The target is the bacterial sulfurtransferase complex subunit TusB.

Target sequence: MKTLYVVSRTPFLRKEFKTNIALADSGDAVVFIQDGVLVATRIPEDMENLIENAKNKGVKFYLLKEDLEARGLKKNWMEVVDYEGFLELLLEYERAVN

Starting minibinder sequence: NVKAEIERIREEFIDFMINVFQEINAIIEKAAAGGDGSGGAYNAKQAKKKMRKIMKKALKKFEAIEEAMEEEAEEEEEDQ

All structures and binding effects here are computed, and only experiments could confirm them.

What happens with p.Lys48Arg + p.Lys56Ala, given that binder Lys48 lies against target Leu91 and hydrogen-bonds to its backbone, while binder Lys56 only grazes target Leu87? Predicted affinity falls sharply, and the starting sequence remains the best design so far. The mutant cannot be placed reliably on the target. Arginine's broad tip may fit poorly where lysine reaches the backbone, but either replacement could be responsible.

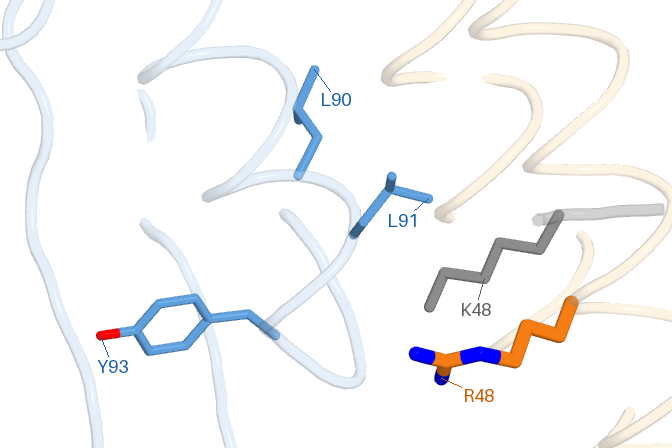
The p.Lys48Arg site near target Leu90, Leu91 and Tyr93, with the old side chain gray, the new one orange and target residues blue. The close-ups each come from a single predicted structure, whose polar contacts are dashed; some don't hold up in repeat predictions, and the text doesn't count them.

How does p.Phe21Met + p.Arg52Lys fare, where binder Phe21 rests on target Leu87, Leu90 and Leu91, and binder Arg52 touches Leu91 and forms a salt bridge with target Glu88? It comes out behind in the prediction. Both new residues keep those partners, but binder Gln22 and Asn25 lose their hydrogen bonds to target Asn98 and the Glu94 backbone, with Asn25 turning to the Leu90 backbone. Even conservative replacements may shift the neighboring polar contacts.

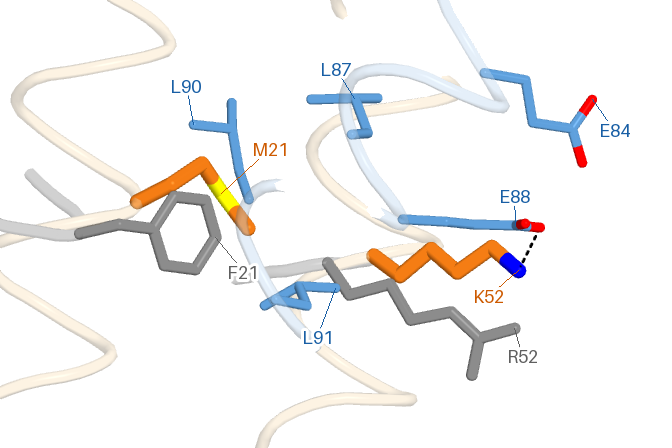
The replacements p.Phe21Met + p.Arg52Lys near target Glu84, Leu87, Glu88, Leu90 and Leu91.

And if the lysine has a different partner, in p.Gln22Glu + p.Arg52Lys? Binder Gln22 hydrogen-bonds to target Asn98 and the backbone of Ala96, while Arg52 pairs with target Glu88. This mutant is expected to be a much weaker binder, and its position on the target is uncertain. Glutamate lacks the hydrogen-bond donor of glutamine's amide, which could matter here, although the two replacements cannot be judged separately.

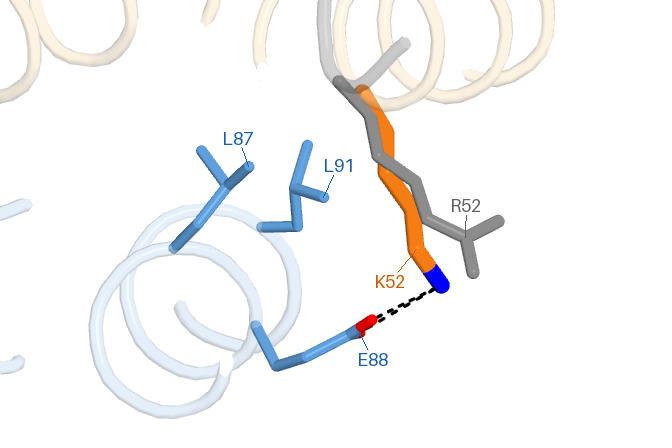
The p.Arg52Lys site near target Leu87, Glu88 and Leu91.

What about p.Gln22Asp + p.Lys60Glu, which changes that same glutamine beside target Ala96 and Asn98, along with a binder lysine salt-bridged to target Glu84? The pair is predicted to be severely damaging, and no dependable binding geometry emerges. Aspartate is shorter than glutamine and also a poor donor, while Glu60 would face a like charge. Either could contribute.

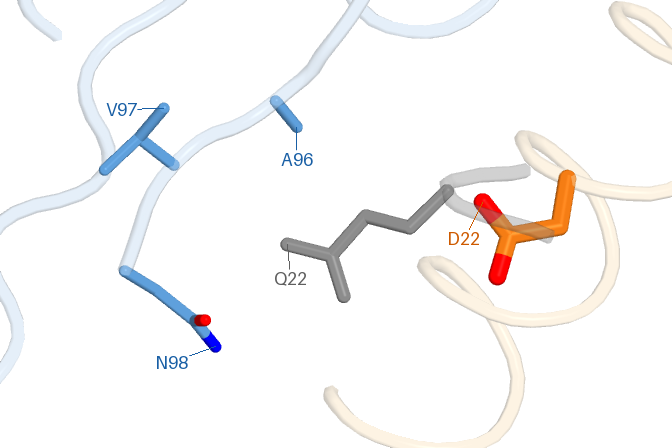
The p.Gln22Asp site near target Ala96, Val97 and Asn98.

Binder Asn25 touches target Glu94 and hydrogen-bonds to its backbone, so what does the longer amide of p.Asn25Gln do? Predicted affinity falls. Gln25 keeps the bond and reaches target Arg95, and new bonds form to target Gln34, but binder Phe21 loses touch with target Leu87 and Leu91. The extra methylene may nudge the first helix out of its seat.

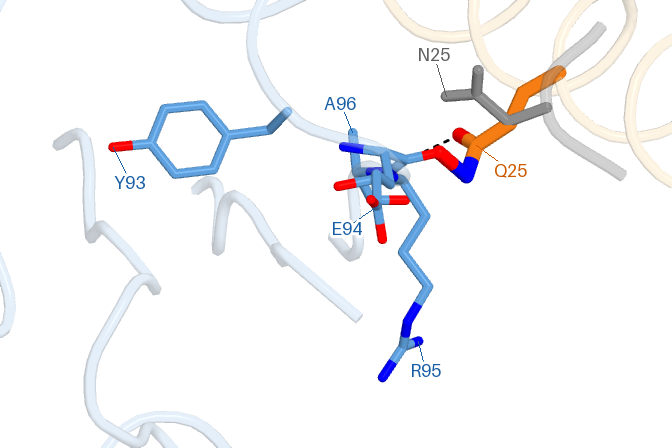
The p.Asn25Gln site near target Tyr93, Glu94, Arg95 and Ala96.

How does the interface respond to p.Met55Gln, on the binder's second helix, where methionine lies against target Leu87? The mutant comes out far behind in the prediction, with no trustworthy placement. Glutamine is similar in length, so polarity is the likely problem: an amide pressed against leucine gives up water without gaining a hydrogen-bond partner.

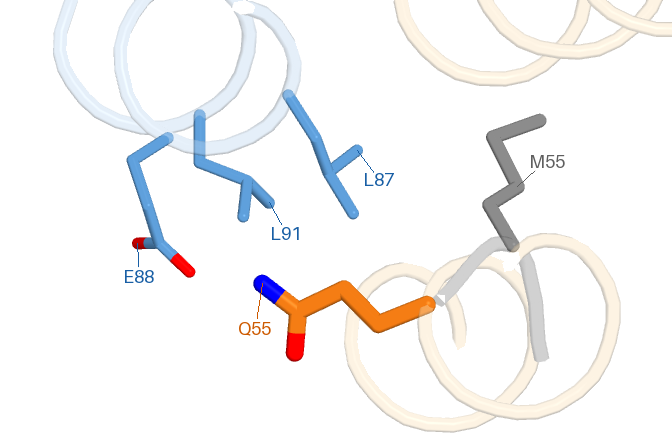
The p.Met55Gln mutant overlaid on the earlier design's pose, near target Leu87, Glu88 and Leu91.

What follows from p.Arg52Pro, at the binder residue that pairs with target Glu88 and leans on Leu91? A weaker binder is expected, and how it would sit is unclear. Proline cannot make the salt bridge, and its missing backbone NH may also disturb the second helix.

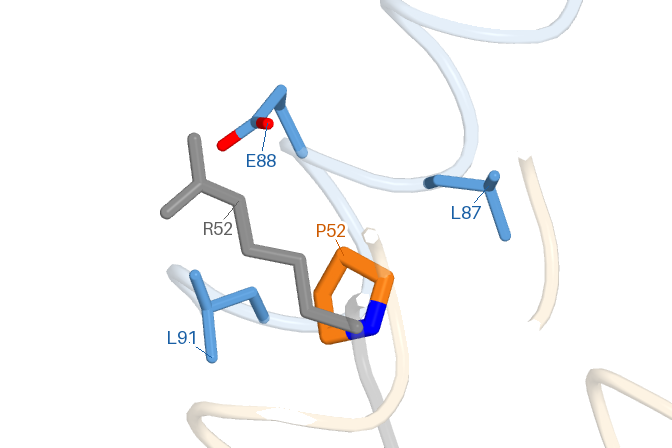
The p.Arg52Pro site near target Leu87, Glu88 and Leu91.

Binder Leu59 sits against the ring of target Tyr83, so what is the effect of p.Leu59Gly? Predicted affinity drops steeply, and the complex cannot be modelled with confidence. Glycine offers no side chain to cover the ring and favors helices less than leucine does, so both packing and helix stability may suffer.

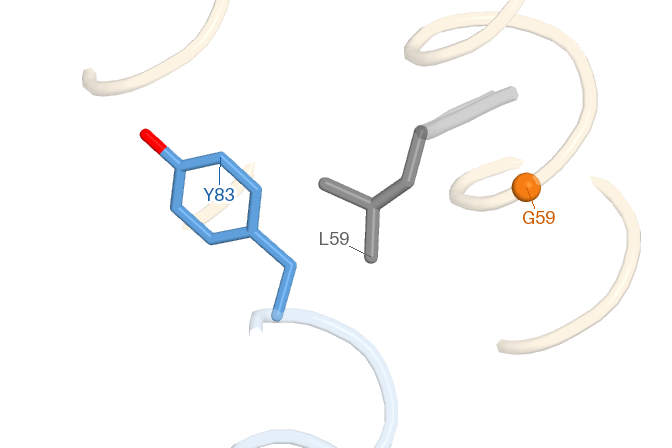
The p.Leu59Gly mutant overlaid on the earlier design's pose, near target Tyr83.

Where does p.Arg10Val + p.Ile18Trp lead, when binder Arg10 lies along target Tyr83 and hydrogen-bonds to it, and binder Ile18 contacts target Phe86 and Leu90? The prediction puts it far behind, without a reliable arrangement of the two chains. A valine side chain cannot hydrogen-bond, and tryptophan may be too large for the space, but their separate effects are unknown.

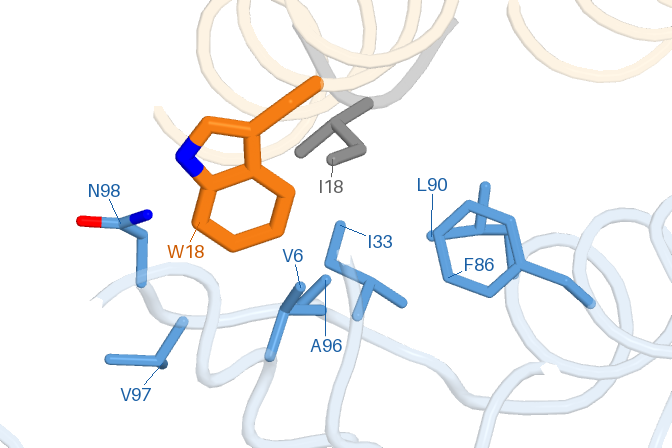
The p.Ile18Trp site near target Val6, Ile33, Phe86, Leu90, Ala96, Val97 and Asn98.

What does p.Lys48Tyr do on its own, replacing the binder lysine that touches target Leu91 and bonds to its backbone? It is predicted to be highly damaging, and the binding mode is left unresolved. A flexible chain ending in a compact amine probably reaches that backbone in a way a rigid ring cannot.

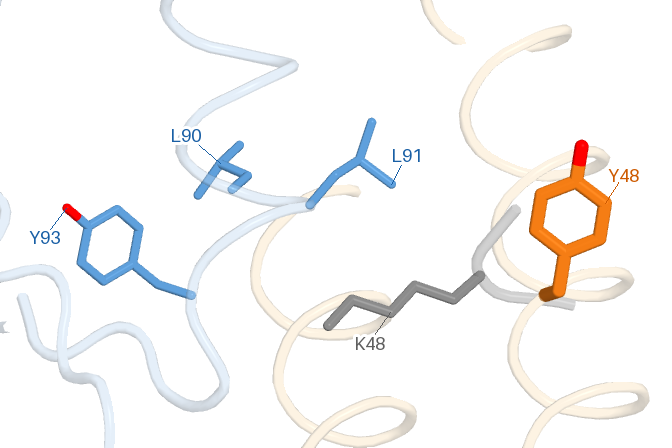
The p.Lys48Tyr mutant overlaid on the earlier design's pose, near target Leu90, Leu91 and Tyr93.

How does tyrosine do in p.Arg10Tyr, where the binder's arginine touches and hydrogen-bonds to target Tyr83? A much weaker binder is expected, again with no clear placement. Tyrosine can both stack and hydrogen-bond in principle, so arginine's reach, flexibility or positive charge may be what counts.

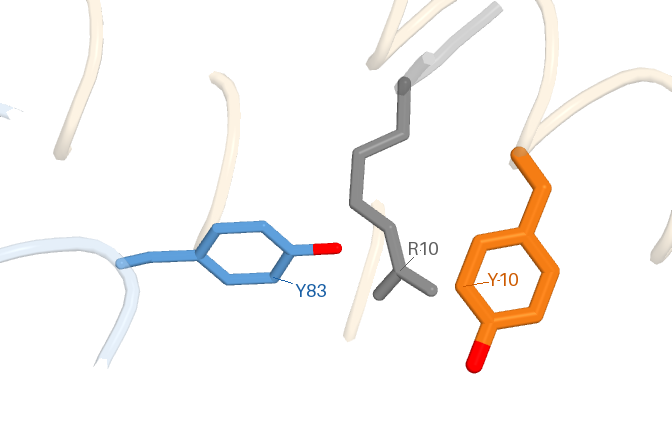
The p.Arg10Tyr mutant overlaid on the earlier design's pose, near target Tyr83.

What if that same partner of target Tyr83 has its charge reversed, in p.Arg10Glu? Predicted affinity falls, though less than with tyrosine, and the geometry is uncertain. Target Glu66 and Asp67 are nearby and could repel glutamate, but the neutral tyrosine's result suggests that repulsion is not the whole explanation. The starting sequence is still the best design so far.

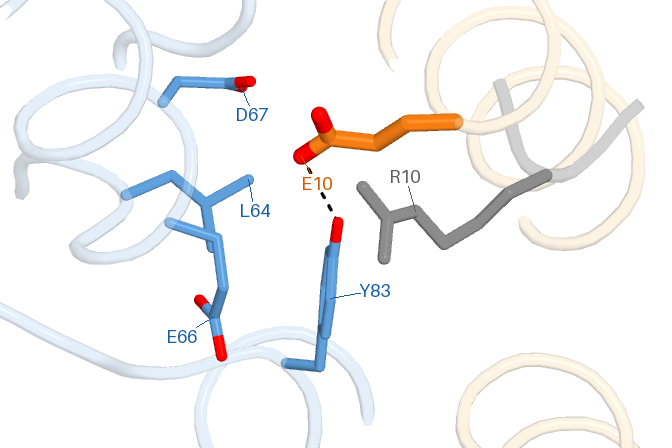
The p.Arg10Glu site near target Leu64, Glu66, Asp67 and Tyr83.

What comes of p.Ala73Glu, at a second-helix position with no lasting contact with the target? The mutant comes out ahead in the prediction and becomes the best design so far, so Glu73 is carried forward. The glutamate makes no lasting contact either, and the interface does not explain the gain.

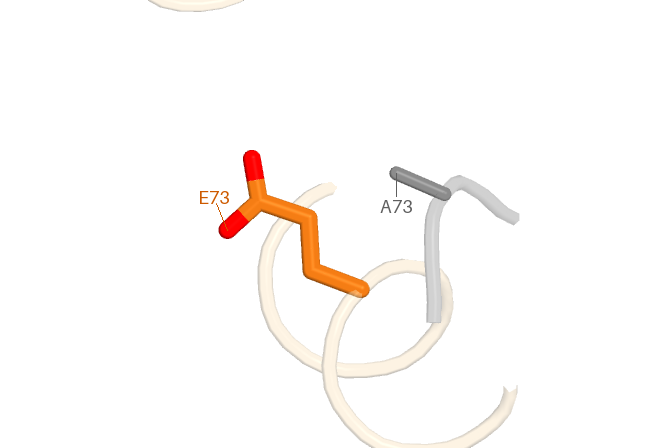
The p.Ala73Glu site, with no target residue close enough to be drawn.

Binder Glu11 rests against target Gln34, so how does the charge reversal p.Glu11Arg turn out? Predicted affinity rises, and Arg11 joins Glu73 in the best design so far. The arginine keeps the Gln34 contact and forms a salt bridge with target Asp35, while binder Glu7 pairs with target Arg71. These attractions seem to outweigh the like charges now close together: Arg11 with target Arg71, and Glu7 with target Asp67.

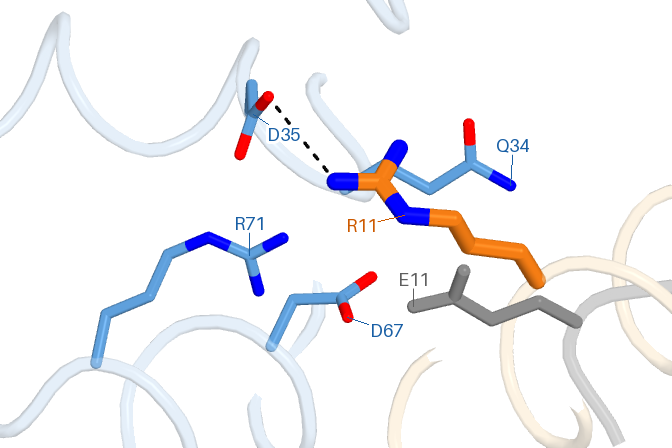
The p.Glu11Arg site near target Gln34, Asp35, Asp67 and Arg71.

What does the same reversal do in p.Glu29Arg, where the binder's glutamate just brushes target Met1? It is predicted to be very damaging and is not kept. Arg29 makes only glancing contact with target Met1, Glu94 and Arg95. Binder Lys48 loses a hydrogen bond to the target Tyr93 backbone, while binder Lys56 gains a salt bridge to target Glu84. These modest shifts hardly account for so large a drop.

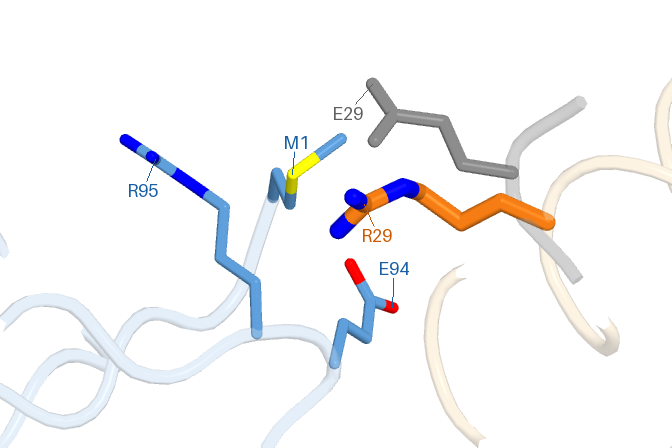
The p.Glu29Arg site near target Met1, Glu94 and Arg95.

With Arg11 and Glu73 in place, how does p.Asn25Gln fare, again replacing the asparagine bonded to the backbone of target Glu94? Predicted affinity falls a long way. Gln25 loses that bond and only skims Glu94. Binder Phe21 moves from target Leu87 toward Arg95 and Ala96, and Arg11 loses its salt bridge to target Asp35. The longer side chain again appears to displace the helix.

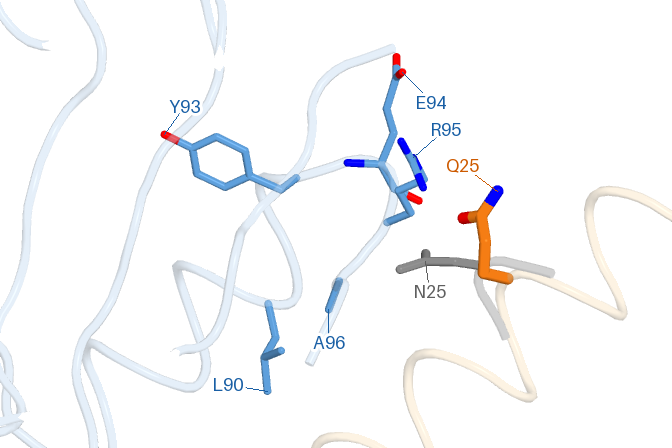
The p.Asn25Gln site near target Leu90, Tyr93, Glu94, Arg95 and Ala96.

What results from p.Ile14Leu + p.Glu29Arg, given that binder Ile14 touches target Tyr83 and Phe86, and binder Glu29 lies just within reach of target Met1? This mutant is expected to be a stronger binder, and both replacements enter the best design so far. Leu14 keeps the aromatic contacts and extends to target Ile33, Gln34 and Leu64. Arg29 settles against Met1 and hydrogen-bonds to the target Glu94 backbone, although binder Arg11 gives up its salt bridge to Asp35.

Because Arg29 alone scored far behind on the same background, the leucine probably makes the difference. It branches farther from the backbone than isoleucine and may fill this hydrophobic hollow better. Whether Arg29 helps in its company is untested.

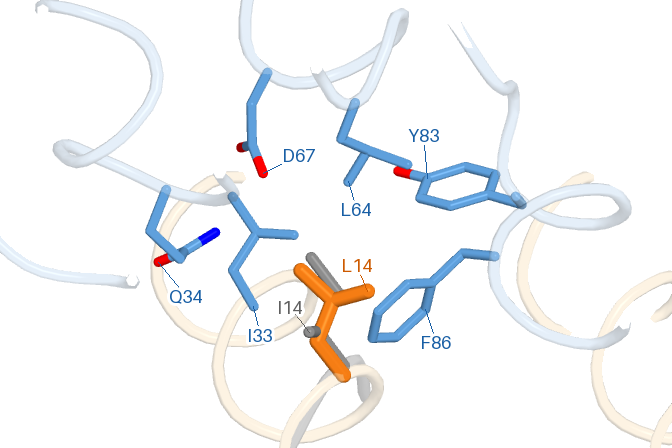
The p.Ile14Leu site near target Ile33, Gln34, Leu64, Asp67, Tyr83 and Phe86.

How about p.Asn25Gln + p.Ala44Lys, now that binder Asn25 bonds to the backbones of target Tyr93 and Glu94, while binder Ala44 has no steady partner on the target? The mutant falls behind in the prediction. Gln25 touches Glu94 without making those bonds, binder Lys48 loses its own bond to Tyr93, and Lys44 finds no partner. The earlier mutants point to glutamine as the likely cause, though a role for the lysine cannot be excluded.

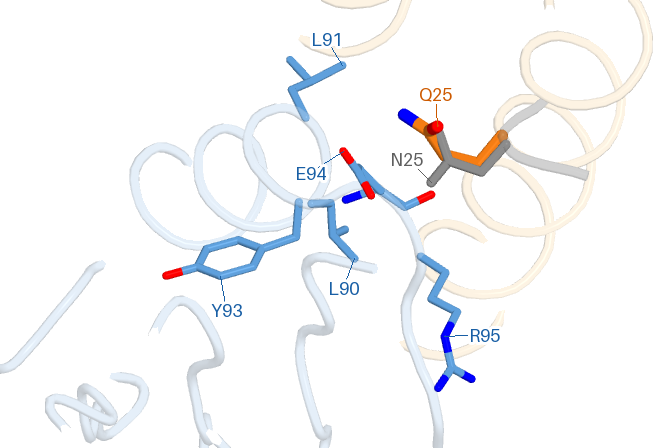
The p.Asn25Gln site near target Leu90, Leu91, Tyr93, Glu94 and Arg95.

What is the effect of p.Phe21Ala, which removes the binder ring lying across target Leu87, Leu90 and Leu91? It is predicted to be tolerated, with affinity about the same, and the best design so far keeps Phe21. Ala21 touches only Leu90. Binder Asn25 trades its bond to the target Glu94 backbone for one to Leu90, Lys48 loses its bond to Tyr93, and binder Ile18 reaches target Asn98. The contacts do not readily explain this tolerance, but the ring appears less essential than its packing suggests.

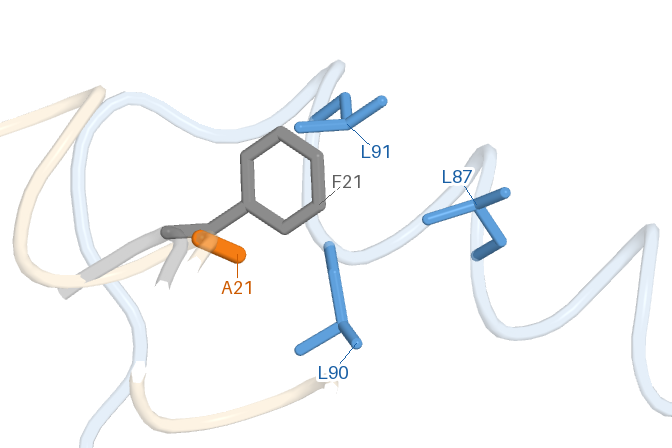
The p.Phe21Ala site near target Leu87, Leu90 and Leu91.

The best design overall carries p.Glu11Arg + p.Ile14Leu + p.Glu29Arg + p.Ala73Glu. It comes out far ahead of the start in the prediction, with a confidently modelled interface.

Final sequence: NVKAEIERIRREFLDFMINVFQEINAIIRKAAAGGDGSGGAYNAKQAKKKMRKIMKKALKKFEAIEEAMEEEEEEEEEDQ

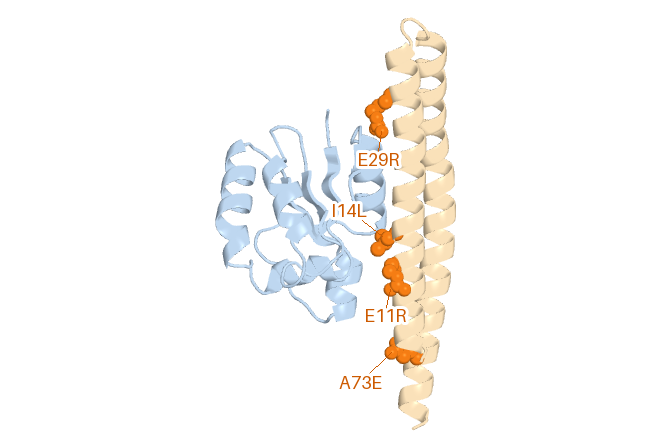
The whole final complex, with the target pale blue, the binder pale orange and the side chains that differ from the start as orange spheres.

What, then, does TusB want from a binder? The predictions favor nonpolar cover for the target helix bearing Tyr83, Phe86, Leu87, Leu90 and Leu91. Binder Leu14 fills the hollow beside Tyr83 and Phe86, Met55 meets Leu87, and Leu59 meets Tyr83. Met17, Ile18 and Phe21 complete this surface, though position 21 can accept alanine.

Around that core, the predictions favor polar side chains of the right reach. Binder Arg10 serves target Tyr83, the short Asn25 bonds to the Tyr93 and Glu94 backbone, and Lys48 bonds to the Leu91 and Tyr93 backbone. Gln22 supplies an amide to target Ala96 and Asn98, and Arg52 a positive charge to Glu88. Arginine is preferred to glutamate at binder position 11, beside target Gln34, and Glu73 is favored for reasons the contacts do not reveal.

The predictions argue against a polar amide at binder position 55, glycine at 59, proline at 52, tyrosine at 10 or 48, glutamate at 10, glutamine at 25, and Arg29 without Leu14. Acids at position 22 and tryptophan at 18 also look risky, although they appear only alongside other replacements.